The target is a polymerase beta nucleotidyltransferase domain-containing protein from Bacteroidales.

Target sequence: MYGLSDTVITDICSVFRSFPNIDKVLIFGSRAKGTYSEGSDIDLAAVGENITFNQLMDINIQIEDLGLLYKVDVVDYNKNVGTPIGEHIDRVGLLFYEKQ

Starting nanobody, numbered sequentially along the chain: QVQLVESGGGSVQAGGSLRLSCAASGKTSNIRARGWFRQAPGKEREGVAALLTRSGSTYYADSVKGRFTVSLDNAKNTVYLQMNSLKPEDTALYYCAAVGKKGRITDDGELWDYWGQGTQVTVSA

All structures and binding outcomes here are computed, and none has been tested experimentally.

The first mutant is Y59->V, in CDR2, where tyrosine rests against the target's L56, M57 and N60 and hydrogen-bonds to N60. Its predicted interface is likely better than the starting design's, and it becomes the reference. Valine gives up N60 but meets the target's F53, L56 and M57, suggesting that this greasy patch suits a compact hydrophobic side chain.

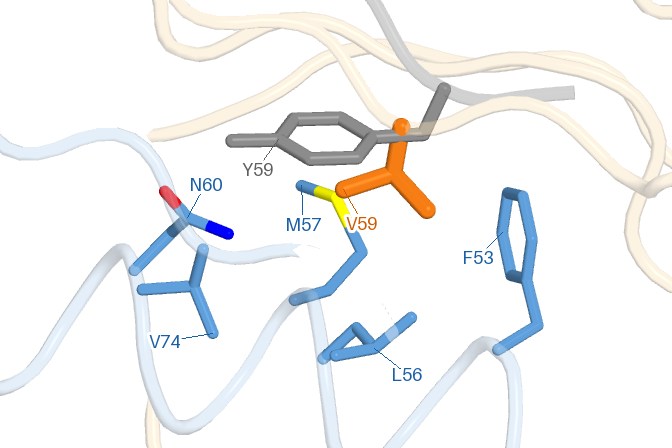
Y59->V beside the target's F53, L56, M57 and N60, with the old side chain gray, the new one orange and target residues blue. These views use one predicted model apiece and draw its polar contacts as dashes; only those that persist from model to model count as bonds in the text.

Next is L52->I + S57->N + D107->G + D108->G. L52 contacts the target's M57, N60, I61 and E64, S57 grazes its N60, and neither CDR3 aspartate has a steady partner. The mutant is predicted to enhance binding and becomes the reference. Isoleucine keeps leucine's partners, the glycines make no lasting contact, and asparagine hydrogen-bonds to the target's N60 and V72 backbone. Those bonds plausibly help, although the four mutations are not separated here.

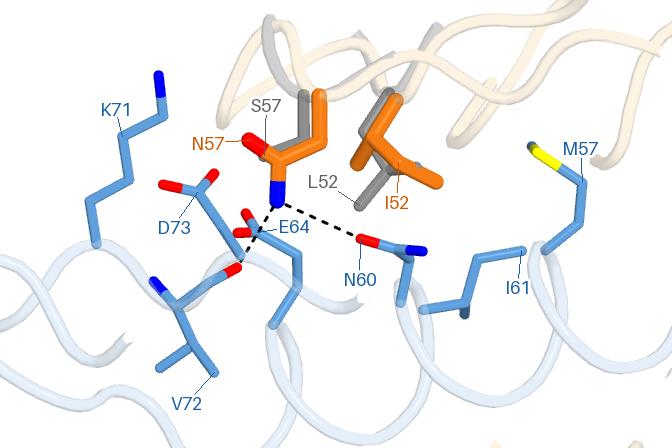
L52->I and S57->N with the target's M57, N60, I61, E64 and V72.

In A50->M + L51->K + I52->W + L111->I, all four original residues touch the target's M57, L51 only faintly. A50 also meets the target's F53, I52 its N60, I61 and E64, and L111 its I61. Predicted binding drops sharply. No reliable pose emerges, so crowding at 50 and 52 is only a guess.

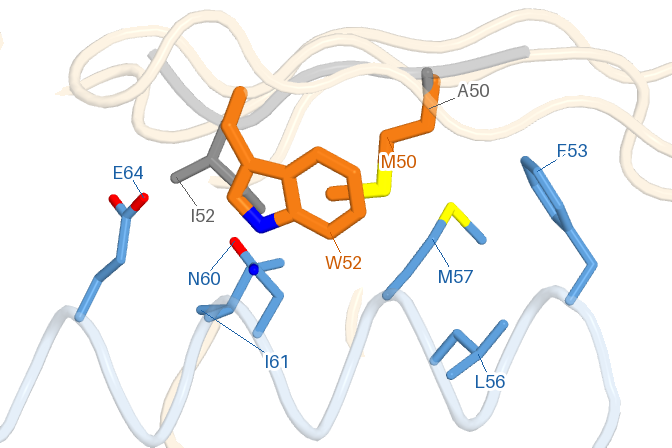
I52->W and A50->M near the target's F53, M57, N60 and I61.

R32->K changes a CDR1 arginine that forms a salt bridge with the target's D65. Modelling places it about level with the reference, which stays. Lysine keeps the bridge, so either positive side chain seems adequate.

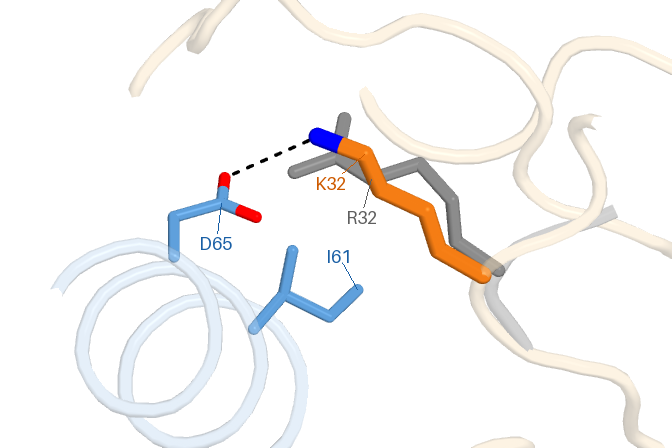
R32->K with the target's I61 and D65.

S55->I replaces a CDR2 serine that only brushes the target's E64. The predicted interface is likely as good as the reference's, and the mutation is not kept. Isoleucine finds no steady partner, so its added hydrophobic surface probably goes unused.

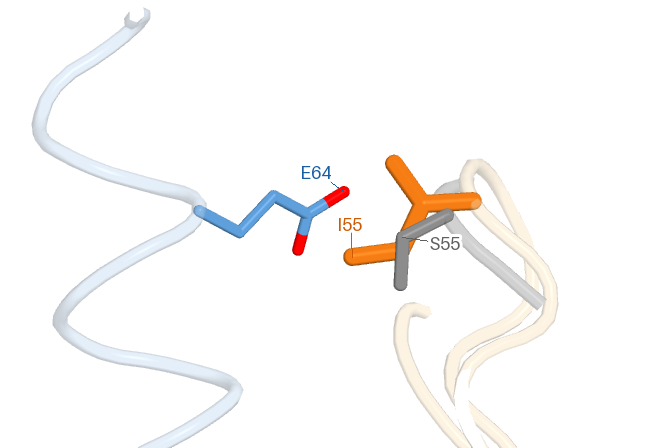
S55->I near the target's E64.

Now take A50->I + R54->N + I105->Q + G107->K. A50 lies against the target's F53 and M57, R54 pairs with its E64, I105 leans on its D58, and G107 has no partner. The prediction is much weaker binding. Isoleucine retains alanine's partners, but the binder's F37 loses F53, and I52 and V59 lose M57. The new asparagine hydrogen-bonds to E64 without the charge pairing, while Q105 and K107 hold nothing. Bulk at 50 may disturb its neighbours, though the other mutations could contribute.

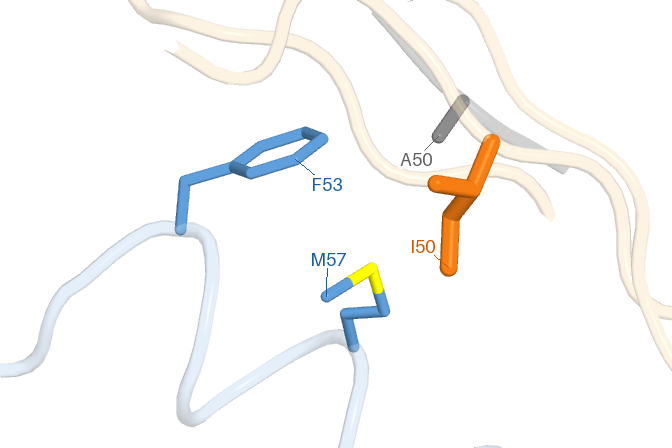
A50->I against the target's F53 and M57.

In S55->K + N57->S + I105->K + G108->Y, S55 starts out grazing the target's E64, N57 bonded to its N60 and V72, I105 against its D58, and G108 free. Predicted binding goes down. S57 and K55 make only glancing contacts, and K105 and Y108 no steady ones. Losing asparagine's hydrogen bonds is one likely cost, and neither lysine gains a salt bridge in return.

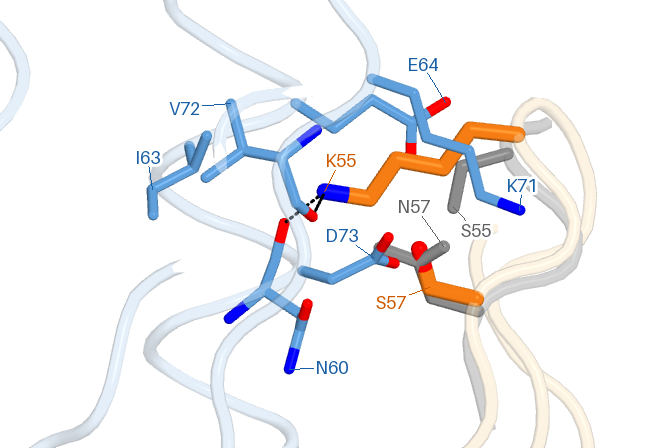
N57->S and S55->K near the target's N60, E64, K71 and V72.

L111->Y alters a CDR3 leucine that sits on the target's M57 and I61. Modelling puts it below the reference. Tyrosine keeps I61 but loses M57, suggesting that its long, flat ring fits this spot less well than leucine.

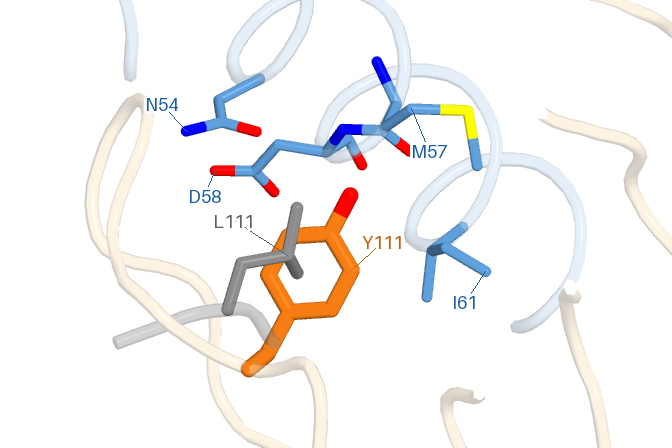
L111->Y with the target's M57, D58 and I61.

R32->N + A50->M + I52->Y + N57->E changes the salt bridge to the target's D65, two residues lying on its M57, and the hydrogen bonds to its N60 and V72. The predicted interface is likely far worse than the reference's. The complex has no trustworthy pose, so contacts cannot explain this, but larger residues at 50 and 52 again accompany a large drop.

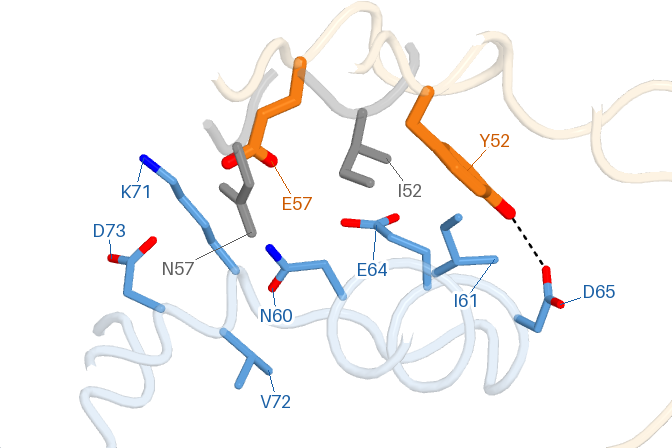
I52->Y and N57->E near the target's N60, I61, E64 and V72.

I52->L restores the starting residue where isoleucine touches the target's M57, N60, I61 and E64. It is predicted to do little to binding, and the reference keeps isoleucine. Leucine holds only M57 and N60 here, yet seems to serve equally well. The earlier four-mutation gain therefore probably came from position 57, the glycines, or both.

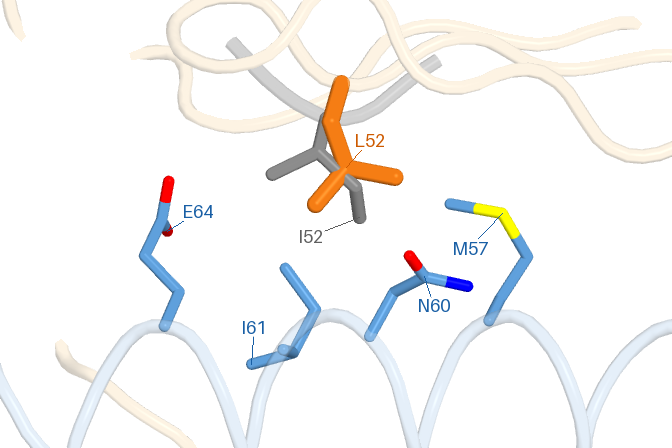
I52->L with the target's M57, N60, I61 and E64.

Consider N57->S + V59->Y + T106->S + G107->D. N57 bonds to the target's N60 and V72, V59 covers its F53, L56 and M57, T106 touches its S18, and G107 has no partner. Predicted binding falls steeply. S57 loses both bonds, Y59 trades F53 for N60, and D107 remains unpaired. S106 gains hydrogen bonds to the target's D58 and Q62, but these apparently cannot offset the three reversions.

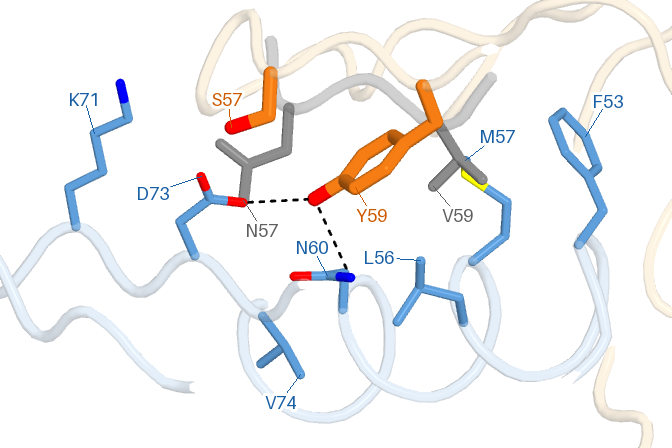
V59->Y and N57->S with the target's F53, L56, M57, N60 and D73.

In R32->F + V59->G + G108->N + L111->I, R32 initially pairs with the target's D65, V59 and L111 flank its M57, and G108 is free. Modelling places the mutant far below the reference. F32 and N108 have no steady partners, G59 only skims the target's F53, and I111 shifts to its D58. Losing the salt bridge and hydrophobic cover together probably explains the drop.

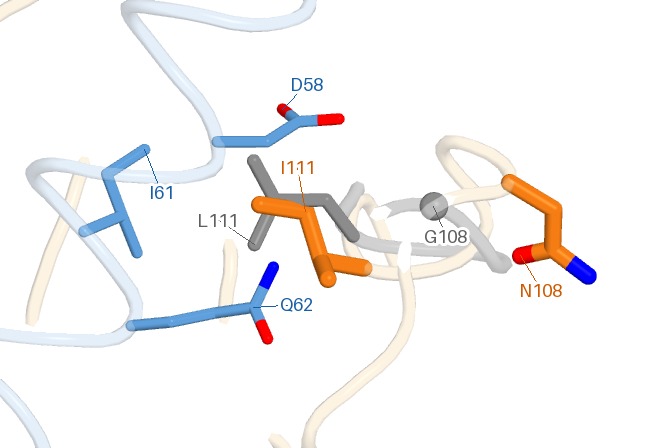
L111->I and G108->N near the target's D58, I61 and Q62, with the old binder laid onto the new pose.

Next comes A33->I + T106->R + L111->Y + W112->S. A33 grazes the target's M57 and I61, L111 rests on both, T106 touches its S18, and W112 contacts its M57 and hydrogen-bonds to its N54. The predicted interface is likely much poorer than the reference's. I33 now presses on M57 and I61, but all three new CDR3 residues lack steady contacts. L111->Y is unfavorable alone, so it probably accounts for part of the loss.

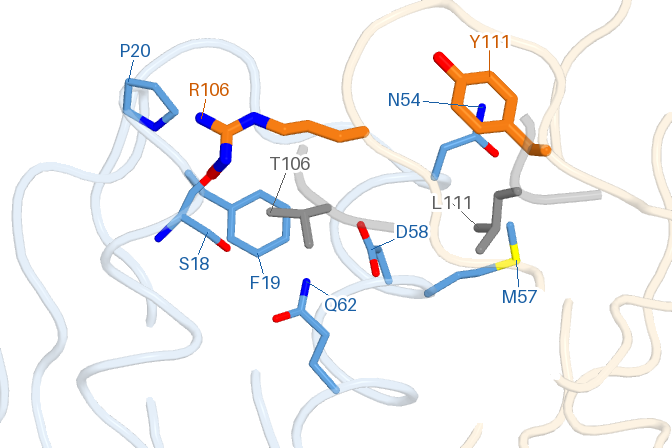
L111->Y and T106->R near the target's S18, N54, M57 and D58.

G107->L adds a side chain at a CDR3 position with no lasting target contact. Binding is predicted to be about unchanged, and the glycine stays. Leucine finds no partner either, suggesting that the target does not require glycine here.

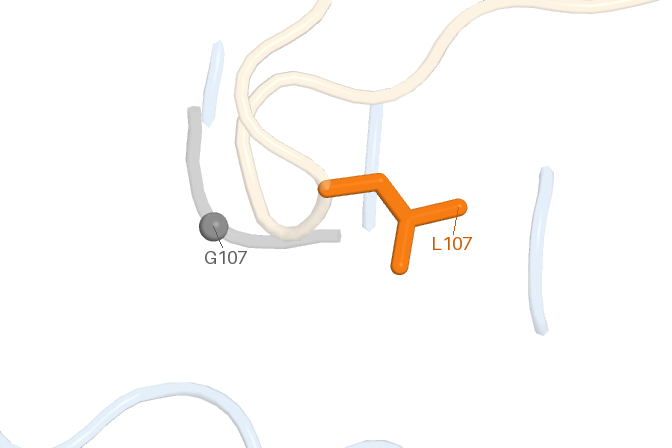
G107->L, with the old binder laid onto the new pose and no target residue close enough to draw.

A50->L enlarges the CDR2 alanine lying against the target's F53 and M57. Predicted binding declines. Leucine meets M57 and I61 instead, while the binder's F37 loses F53 and I52 loses M57 and N60. This single mutation supports the idea that bulk at 50 displaces neighbouring contacts.

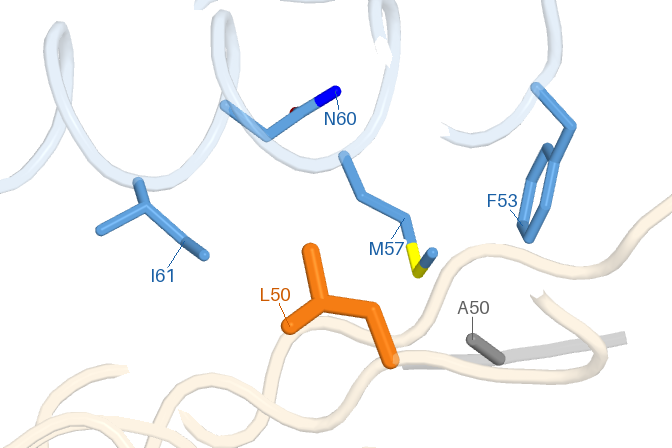
A50->L with the target's F53, M57, N60 and I61.

In I52->L + N57->S + V59->Y + I105->N, I52 and V59 begin on the target's M57 and its neighbours, N57 bonded to its N60 and V72, and I105 against its D58. Modelling ranks the mutant below the reference. L52 keeps the same partners, S57 loses its bonds, and N105 makes only faint contacts. Y59 hydrogen-bonds to the target's N60 and D73 but leaves F53 and L56. Since I52->L alone is neutral, the other three mutations are the likelier causes.

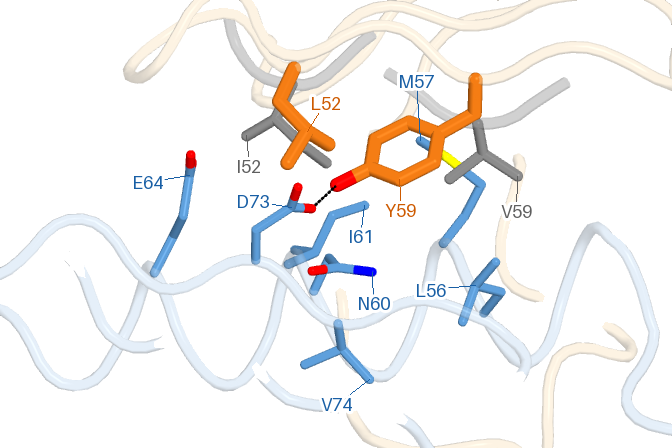
V59->Y and I52->L with the target's L56, M57, N60, I61 and D73.

W112->I replaces the CDR3 tryptophan that hydrogen-bonds to the target's N54 and lies on its M57. The predicted interface is likely equal to the reference's, which is retained. Isoleucine only brushes M57, so tryptophan appears dispensable, perhaps because the binder's A33, F37 and R54 gain contacts.

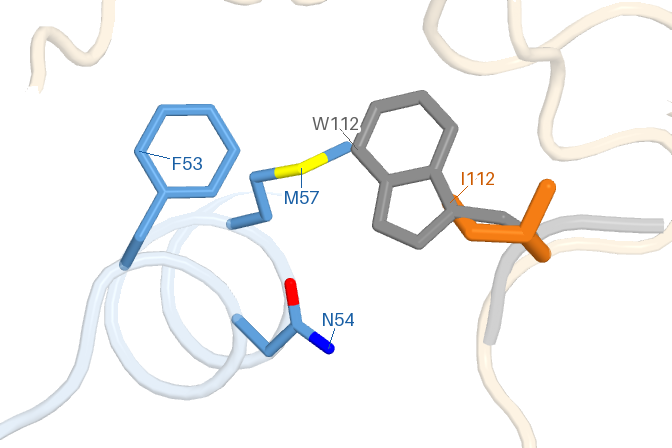
W112->I near the target's F53, N54 and M57.

The best design overall carries L52->I + S57->N + Y59->V + D107->G + D108->G. It has a confidently modelled interface and is predicted to bind far better than the starting nanobody.

Final sequence: QVQLVESGGGSVQAGGSLRLSCAASGKTSNIRARGWFRQAPGKEREGVAALITRSGNTVYADSVKGRFTVSLDNAKNTVYLQMNSLKPEDTALYYCAAVGKKGRITGGGELWDYWGQGTQVTVSA

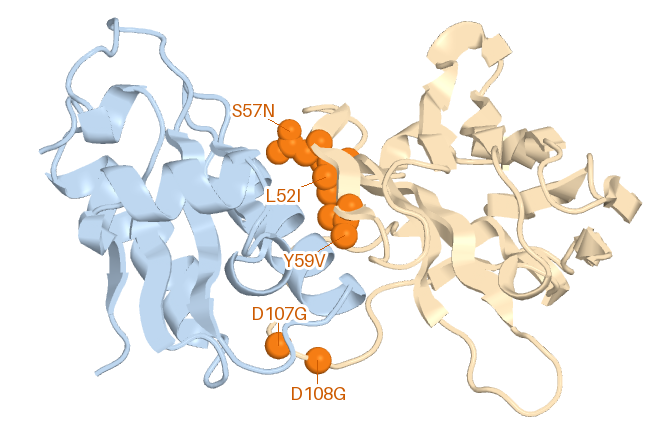
The final complex, with the target pale blue, the binder pale orange and side chains that differ from the start as orange spheres.

The predictions favor close, modestly sized hydrophobic cover of the target's helical F53, L56, M57 and I61. On the binder, that means alanine at 50, isoleucine or leucine at 52, valine at 59 and leucine at 111, supported by F37 and V99. Around this core, they favor arginine or lysine at 32 facing the target's D65 and, on evidence from combined mutations only, asparagine at 57 for its N60 and V72 backbone. The binder's R54 and D62 also pair with the target's E64 and K79, though neither is tested alone.

Isoleucine at 55 or 112 and leucine at 107 are tolerated without predicted gain. The predictions argue against enlarging 50 or putting tyrosine at 59 or 111, and less directly against aromatics at 52, glycine at 59, polar residues at 105 and losing the charge at 32. Extra hydrogen bonds do not appear to repay lost packing on the hydrophobic patch.